# Nanobody design against a DUF2795 domain-containing protein

The target was a DUF2795 domain-containing protein from a Thermoleophilaceae bacterium.

Target sequence: MVQETPLEIVTKYAQGLYWPMDKPIALQELQRRGAPEEVLQIIRDMPQERITGPHQIQNALRQHPLKKYPTWSTHRA

Starting nanobody, numbered sequentially along the chain: QVQLQESGGGLVQAGGSLRLSCAASERILDFFGIGWFRQGPGKEREFAAAIFPKVDYTYYADSVKGRFTISRDNDKNTVYLQMNSLKPDDTAVYYCAAQRSPSGYRTDDPRNWDYWGQGTQVTVSS

The predicted pose of the binder on its target:
Amino acid sequence: MVQETPLEIVTKYAQGLYWPMDKPIALQELQRRGAPEEVLQIIRDMPQERITGPHQIQNALRQHPLKKYPTWSTHRA
Amino acid sequence: QVQLQESGGGLVQAGGSLRLSCAASERILDFFGIGWFRQGPGKEREFAAAIFPKVDYTYYADSVKGRFTISRDNDKNTVYLQMNSLKPDDTAVYYCAAQRSPSGYRTDDPRNWDYWGQGTQVTVSS
């Protein structure tokens, strides 16, 4: 399985969403779109209860202490 | 048709505890967001707490965080609000509400909740 970057994850699952929104709403919408449970758990663990934009999610994915996403795509050529 | 029935309200001294119950007429606790709102004398209805089972998340207003705990019992089709360290400012009618799917951008907006109970009075004496 190709490992996705934080930017690729946010682009894939959060496209077309309007911000800000409360975290429970964001969790439900991303789950509906098929976001992996690891991503949902990182979002649950965010300190903010209101998400002001996809950049907050991207930062949480980049900085999560137990999960490290690549900064560059690992897609095969 | 979803019907919600609150119970467990009453009179309690400051510092005391109460547990409110919200029984649903249909088996919705795995799918719907279930929450508690409250309305104090002369105040607008305000959000207190909610549970969102589909995404395994509980959400609390700042005014009750650390003192209130929301939970569910699927076998009894019931959601509970455990209220500890009660203050006179917690005096209100407490309403149970259910949300089929998220709408809008704010959890605390009563207009985003589809079904409502009749309310149960909680009075906290000083």

All structures and binding effects described here were computed, and none was measured.

## Round 1: L29S

The mutation evaluated was L29S, and the resulting nanobody was predicted to bind far more tightly than its parent, the starting design. Neither leucine nor serine at this CDR1 position made steady contact with the target. Elsewhere, binder F32 gained packing against target P24 and Q28, and binder T107 against P24. Binder V55 lost its packing on target Q31, and binder Y59 on D22 and P24. The benefit was probably indirect, perhaps a resettling of CDR1 that brought F32 onto the target. L29S was carried forward.

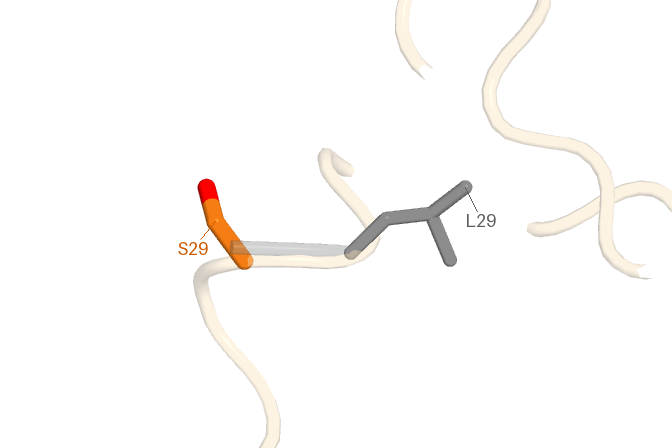
L29S, with the old binder laid onto the new pose, the old side chain gray and the new one orange; target residues, blue in close-ups, are too distant to appear. Throughout, dashed lines are the polar contacts of just the one model drawn; the description keeps to bonds found in a majority of the models.

## Round 2: F52L

By the model's reckoning, the F52L variant was a far weaker binder than the parent. In CDR2, leucine still rested against target P24 as phenylalanine had, but binder F32 lost its own contact with that proline. Binder Y105 gained a backbone hydrogen bond to target D22. Aromatic rings stack well on proline, and the phenylalanine may also have helped position F32. F52 was retained.

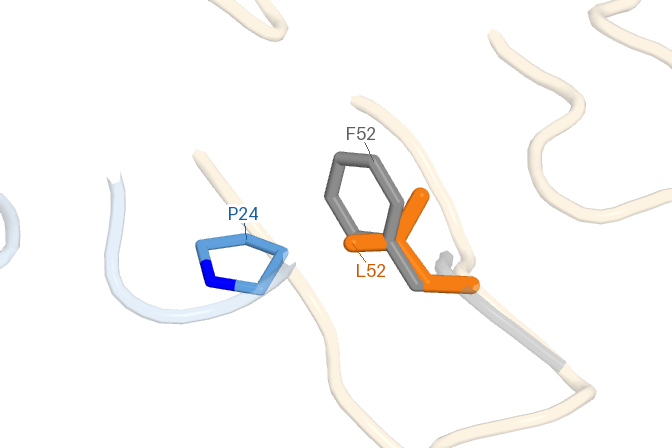
F52L beside target P24.

## Round 3: Y105S and T107V

With Y105S and T107V in CDR3, the complex was predicted to hold together more tightly than the parent's. Y105 had only grazed target I25, whereas the smaller serine lay against M21 and made a backbone-to-backbone hydrogen bond with D22. V107 gave up threonine's side-chain hydrogen bond to target D22 but kept the backbone one, and added D22 to its packing on P24 and I25.

Less bulk at 105 may have let the backbones pair, while valine plausibly suited the nonpolar proline and isoleucine. Their shares could not be separated, and both mutations were carried forward.

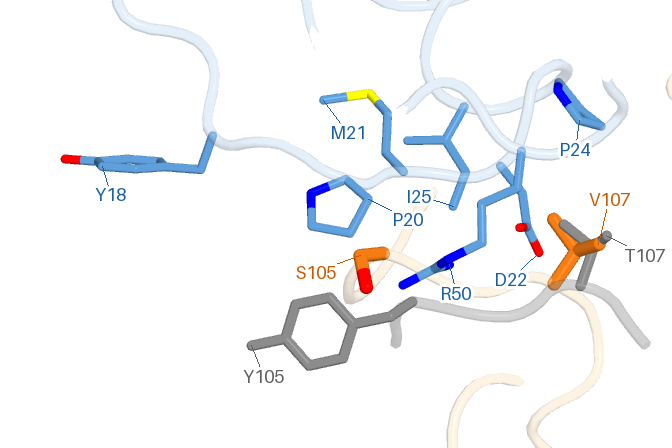
Y105S and T107V with target M21, D22, P24, I25 and their neighbors.

## Round 4: F52V and Y57D

For F52V with Y57D, the computed effect on binding was highly unfavorable, and the variant could not be placed on the target with confidence. In the parent, F52 covered target P24, while Y57 lay against K23, P24, L27 and R44 and hydrogen-bonded to K23 and E49. Removing both CDR2 rings probably cost too much packing surface, though the blame could not be divided. The parent was kept.

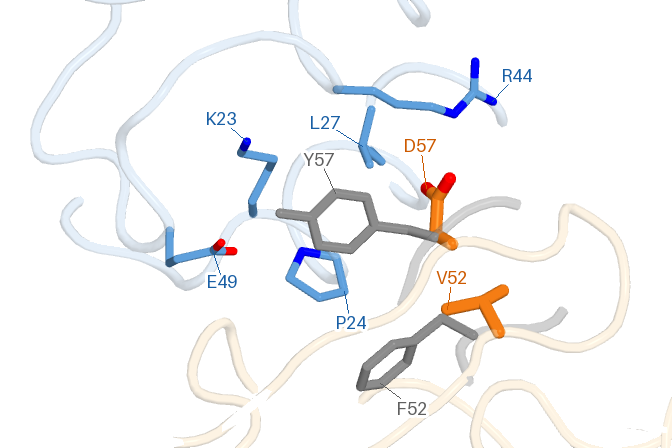
F52V and Y57D laid onto the parent's pose, with target K23, P24, L27, R44 and E49.

## Round 5: Y57L

The expected effect of Y57L on affinity was detrimental. Leucine preserved the packing against target K23, P24, L27 and R44 but could not make tyrosine's hydrogen bonds to K23 and E49. Binder D56 also lost its backbone hydrogen bond to target R44. New contacts from binder V55 to P24 and from binder Y59 to the E49 backbone apparently did not compensate. Nonpolar bulk alone seemed insufficient here, and Y57 stayed.

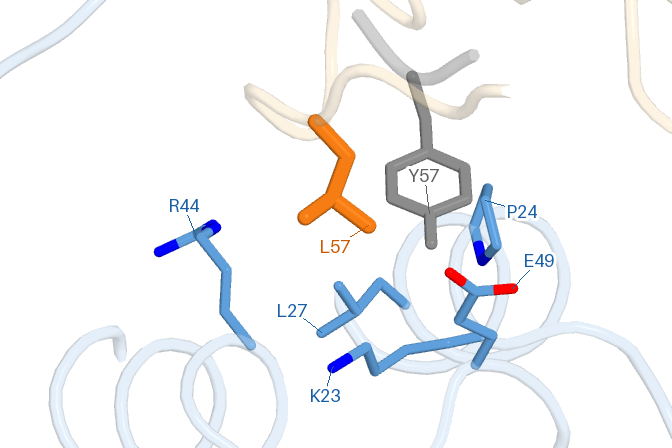
Y57L among target K23, P24, L27, R44 and E49.

## Round 6: I34V

I34V was evaluated next, and the resulting nanobody was predicted to bind about as tightly as the parent. This CDR1 position had no lasting contact with the target before or after, so trimming a methyl group there had little apparent consequence. The mutation was not adopted.

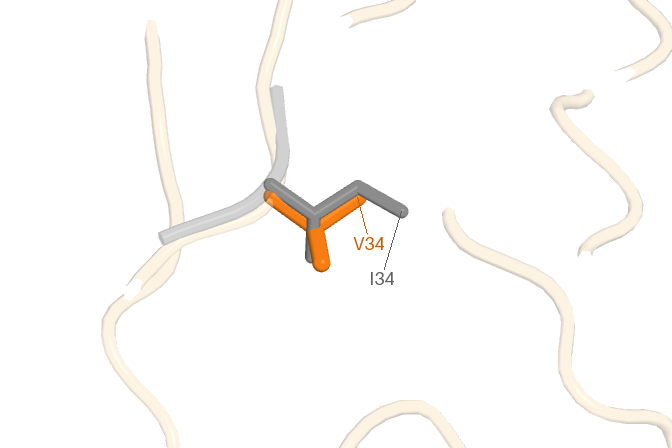
I34V, with no target residue near enough to be drawn.

## Round 7: P102R and S103Y

The model rated the variant carrying P102R and S103Y a weaker binder than the parent. In CDR3, P102 had packed against target I25 and Q28. Arginine kept Q28, lost I25 and formed a salt bridge with E29, but also approached the positively charged R32. Y103, like the serine before it, only brushed target I25. Charge repulsion or the loss of proline's rigidity may have outweighed the salt bridge, although the tyrosine could also have contributed. Neither mutation was kept.

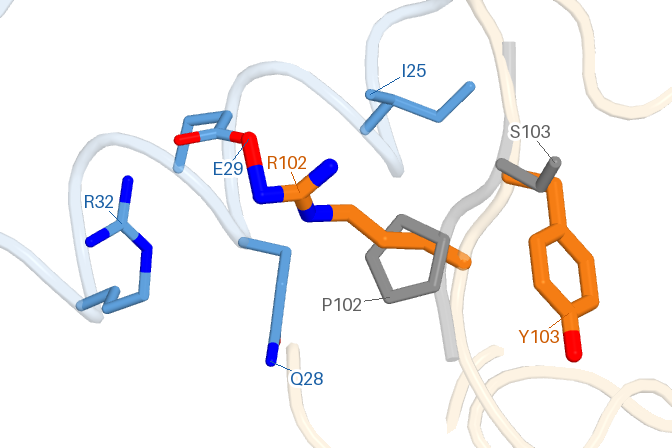
P102R and S103Y near target I25, Q28, E29 and R32.

## Round 8: F52V and S105R

The complex with the F52V and S105R variant was predicted to be far weaker than the parent's, and no reliable binding arrangement emerged. The mutations removed the ring over target P24 and put a long, charged side chain where serine had fitted against M21 and paired with the D22 backbone. Since F52L alone had been very costly in the predictions, F52V might have explained the loss, leaving the effect of S105R uncertain. Both were discarded.

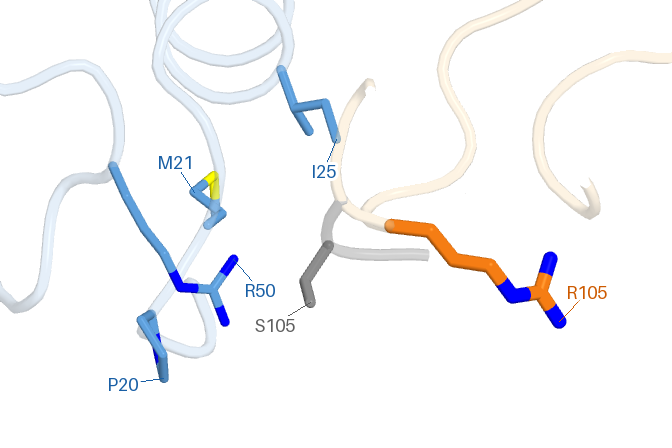
S105R laid onto the parent's pose, with target P20, M21, I25 and R50.

## Round 9: S101R

For S101R, the computed effect on binding was essentially neutral. Neither side chain at this CDR3 position engaged the target steadily, which probably explained why the added size and charge were tolerated. The parent remained unchanged.

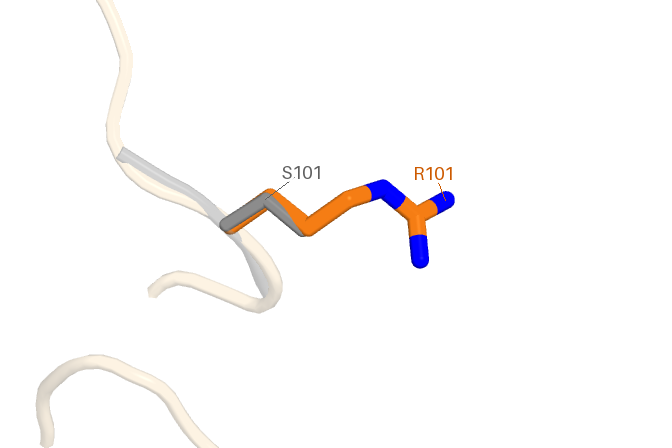
S101R, with no target residue within drawing range.

## Round 10: F52K, Y57R and Y59H

The expected effect of F52K, Y57R and Y59H on affinity was strongly detrimental, and the model found no dependable position for the nanobody. These CDR2 residues had all packed against target P24 in the parent, with Y59 also reaching D22 and E49. Lysine was probably a poor cover for proline, and arginine at 57 would have faced the like charges of target K23 and R44. No single mutation could be blamed, and none was kept.

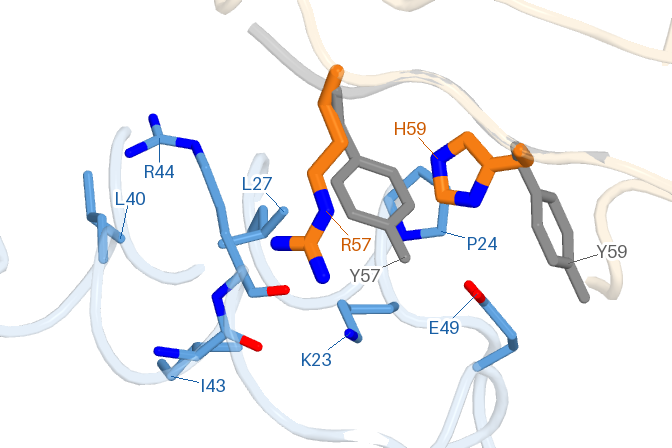
Y57R and Y59H laid onto the parent's pose, with target K23, P24, L27, R44, E49 and nearby residues.

## Round 11: Y57F

The mutation tested was Y57F, and the resulting nanobody was predicted to bind more loosely than the parent. Phenylalanine kept the packing on target K23, P24, L27 and R44 but lost the hydrogen bonds to K23 and E49, while binder S105 gained a backbone hydrogen bond to target R50. Because only the hydroxyl had been removed, this result and Y57L together suggested that tyrosine's polar tip mattered. Y57 was retained.

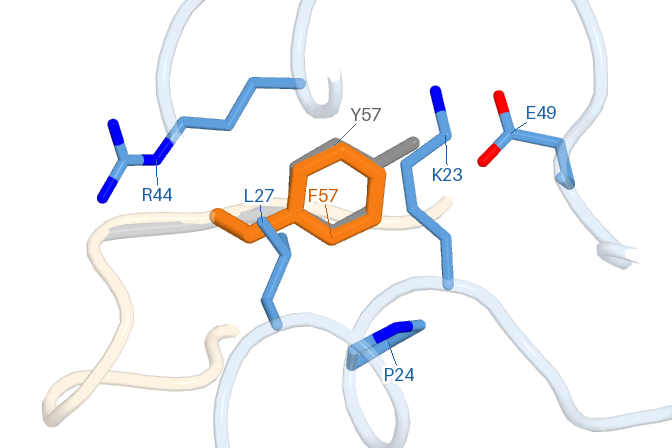
Y57F among target K23, P24, L27, R44 and E49.

## Round 12: F52Y, Y57G and G104S

By the model's estimate, the F52Y, Y57G and G104S variant was a much weaker binder than the parent. Y52 still packed on target P24, and S104 in CDR3 skimmed I25 as glycine had. G57, however, lost tyrosine's hydrogen bonds and kept only marginal contact with target L27 and R44. Elsewhere, binder Y59 hydrogen-bonded to target D22, and framework K65 reached P47 and E49. The emptied space at 57 was the likeliest cause, though it was not isolated. The parent was kept.

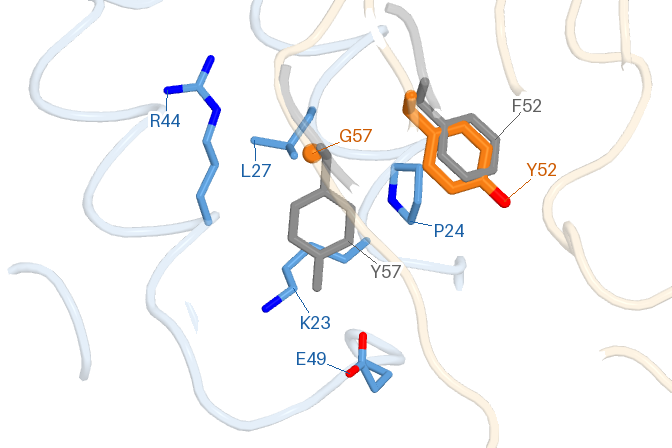
F52Y and Y57G with target K23, P24, L27, R44 and E49.

## Round 13: S101R, R106Y and D109P

With S101R, R106Y and D109P in CDR3, the complex was predicted to be tighter than the parent's. R106 had lain against target R50, placing positive charges together. Tyrosine removed that repulsion and packed on P20 and D22 as well as R50, and binder D108 gained a salt bridge with R50. Positions 101 and 109 made no steady target contact before or after.

S101R alone had appeared neutral, and the contacts pointed to R106Y, but D109P may have helped by stiffening the loop. All three were carried forward.

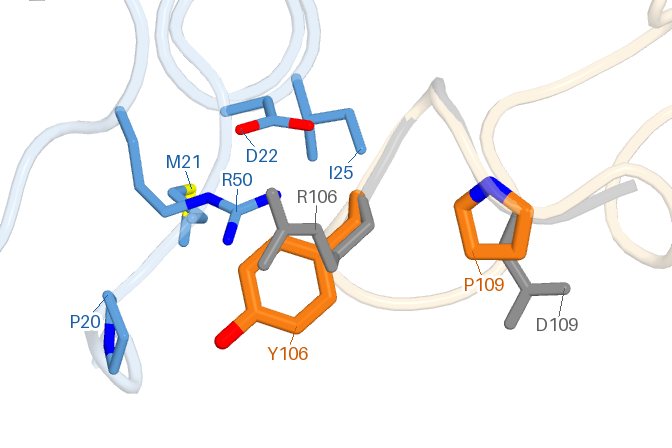
R106Y and D109P with target P20, M21, D22, I25 and R50.

## Round 14: S105T

For S105T, the computed effect on binding was about neutral. Threonine reproduced serine's packing against target M21 and its backbone pairing with D22. The extra methyl group apparently fitted without adding anything useful, and S105 stayed.

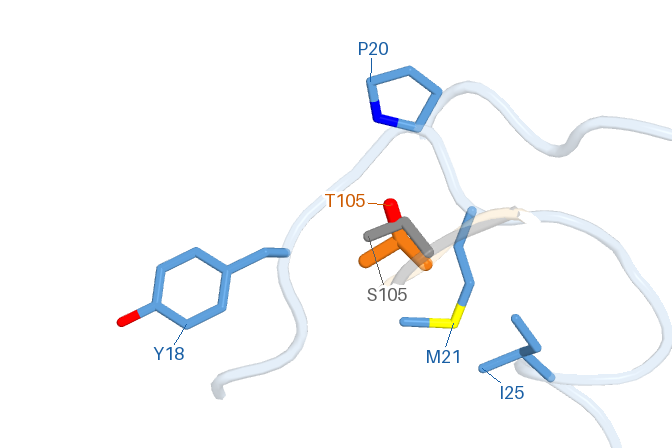
S105T near target Y18, P20, M21 and I25.

## Round 15: F32S, F52M and Y106V

The expected effect of F32S, F52M and Y106V on affinity was severely detrimental, and the modelled complex was too uncertain to interpret. In the parent, F32 packed on target P24, I25 and Q28, F52 on P24, and Y106 on P20, D22 and R50. Losing a ring from every CDR at once probably stripped away too much packing, but the individual costs were unknown. The mutations were dropped.

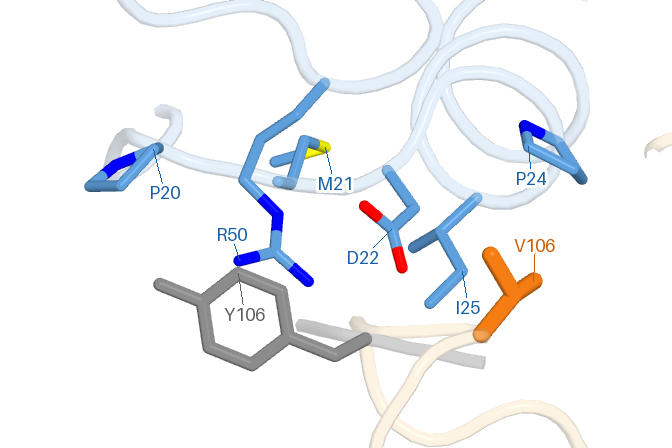
Y106V laid onto the parent's pose, with target P20, D22, R50 and their neighbors.

## Round 16: D56F and Y59H

D56F and Y59H were evaluated together, giving a nanobody predicted to bind about as tightly as the parent. In CDR2, F56 preserved the hydrogen bond to target R44, which came from the backbone and so needed no particular side chain. H59 kept tyrosine's contact with target E49 but lost D22 and P24. Those contacts seemed dispensable, unless the two mutations offset each other. Neither was adopted.

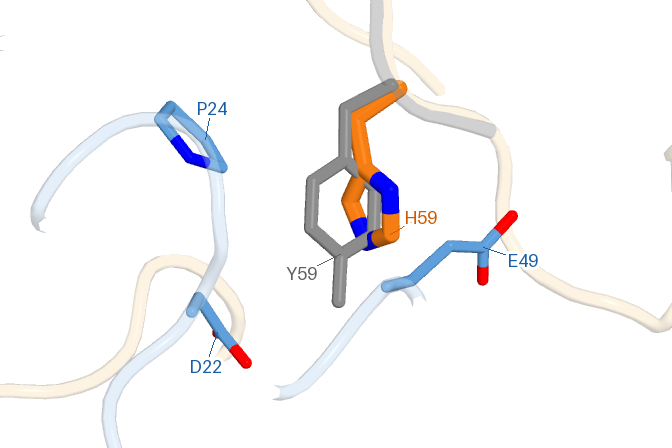
Y59H near target D22, P24 and E49.

## The final design and what the predictions favored

The best design came from round 13 and carried L29S, S101R, Y105S, R106Y, T107V and D109P. It was predicted to bind far more tightly than the starting nanobody, with a confidently modelled interface.

Final sequence: QVQLQESGGGLVQAGGSLRLSCAASERISDFFGIGWFRQGPGKEREFAAAIFPKVDYTYYADSVKGRFTISRDNDKNTVYLQMNSLKPDDTAVYYCAAQRRPSGSYVDPPRNWDYWGQGTQVTVSS

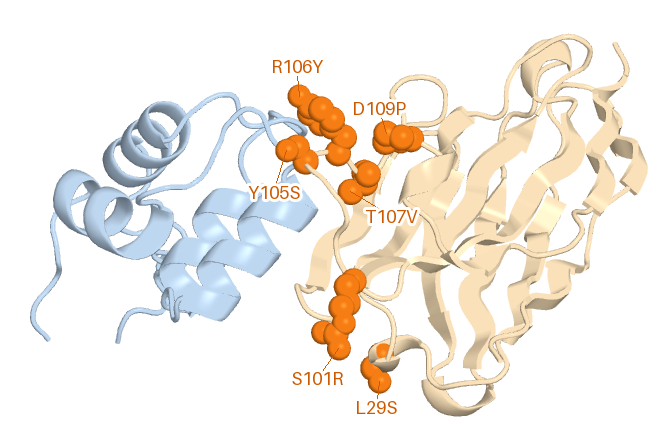
The whole final complex, with the target pale blue, the binder pale orange and the side chains that differ from the start as orange spheres.

The predictions favored aromatic packing around target P24, supplied by binder F32, F52 and Y57. Every variant that replaced F52 fared far worse, though only leucine was tried alone. Position 57 called for tyrosine, whose ring lay against target K23, P24, L27 and R44 while its hydroxyl reached K23 and E49. Nearby, the backbone of binder residues 54 to 56 held target Q31 and R44, and positions 56 and 59 appeared more forgiving.

In CDR3, the predictions favored backbone hydrogen bonds to target D22, with a small serine or threonine at 105 and valine at 107 against P24 and I25. Beside target R50, they favored tyrosine at 106 and a salt bridge from D108, although the preferences at 106 and 107 came from combined mutations. Serine at 29 was strongly preferred to leucine despite making no steady contact.

The changes to avoid, by these predictions, were removing the rings around target P24, losing the hydroxyl at 57 and, less certainly, placing positive charge near target K23, R32, R44 or R50.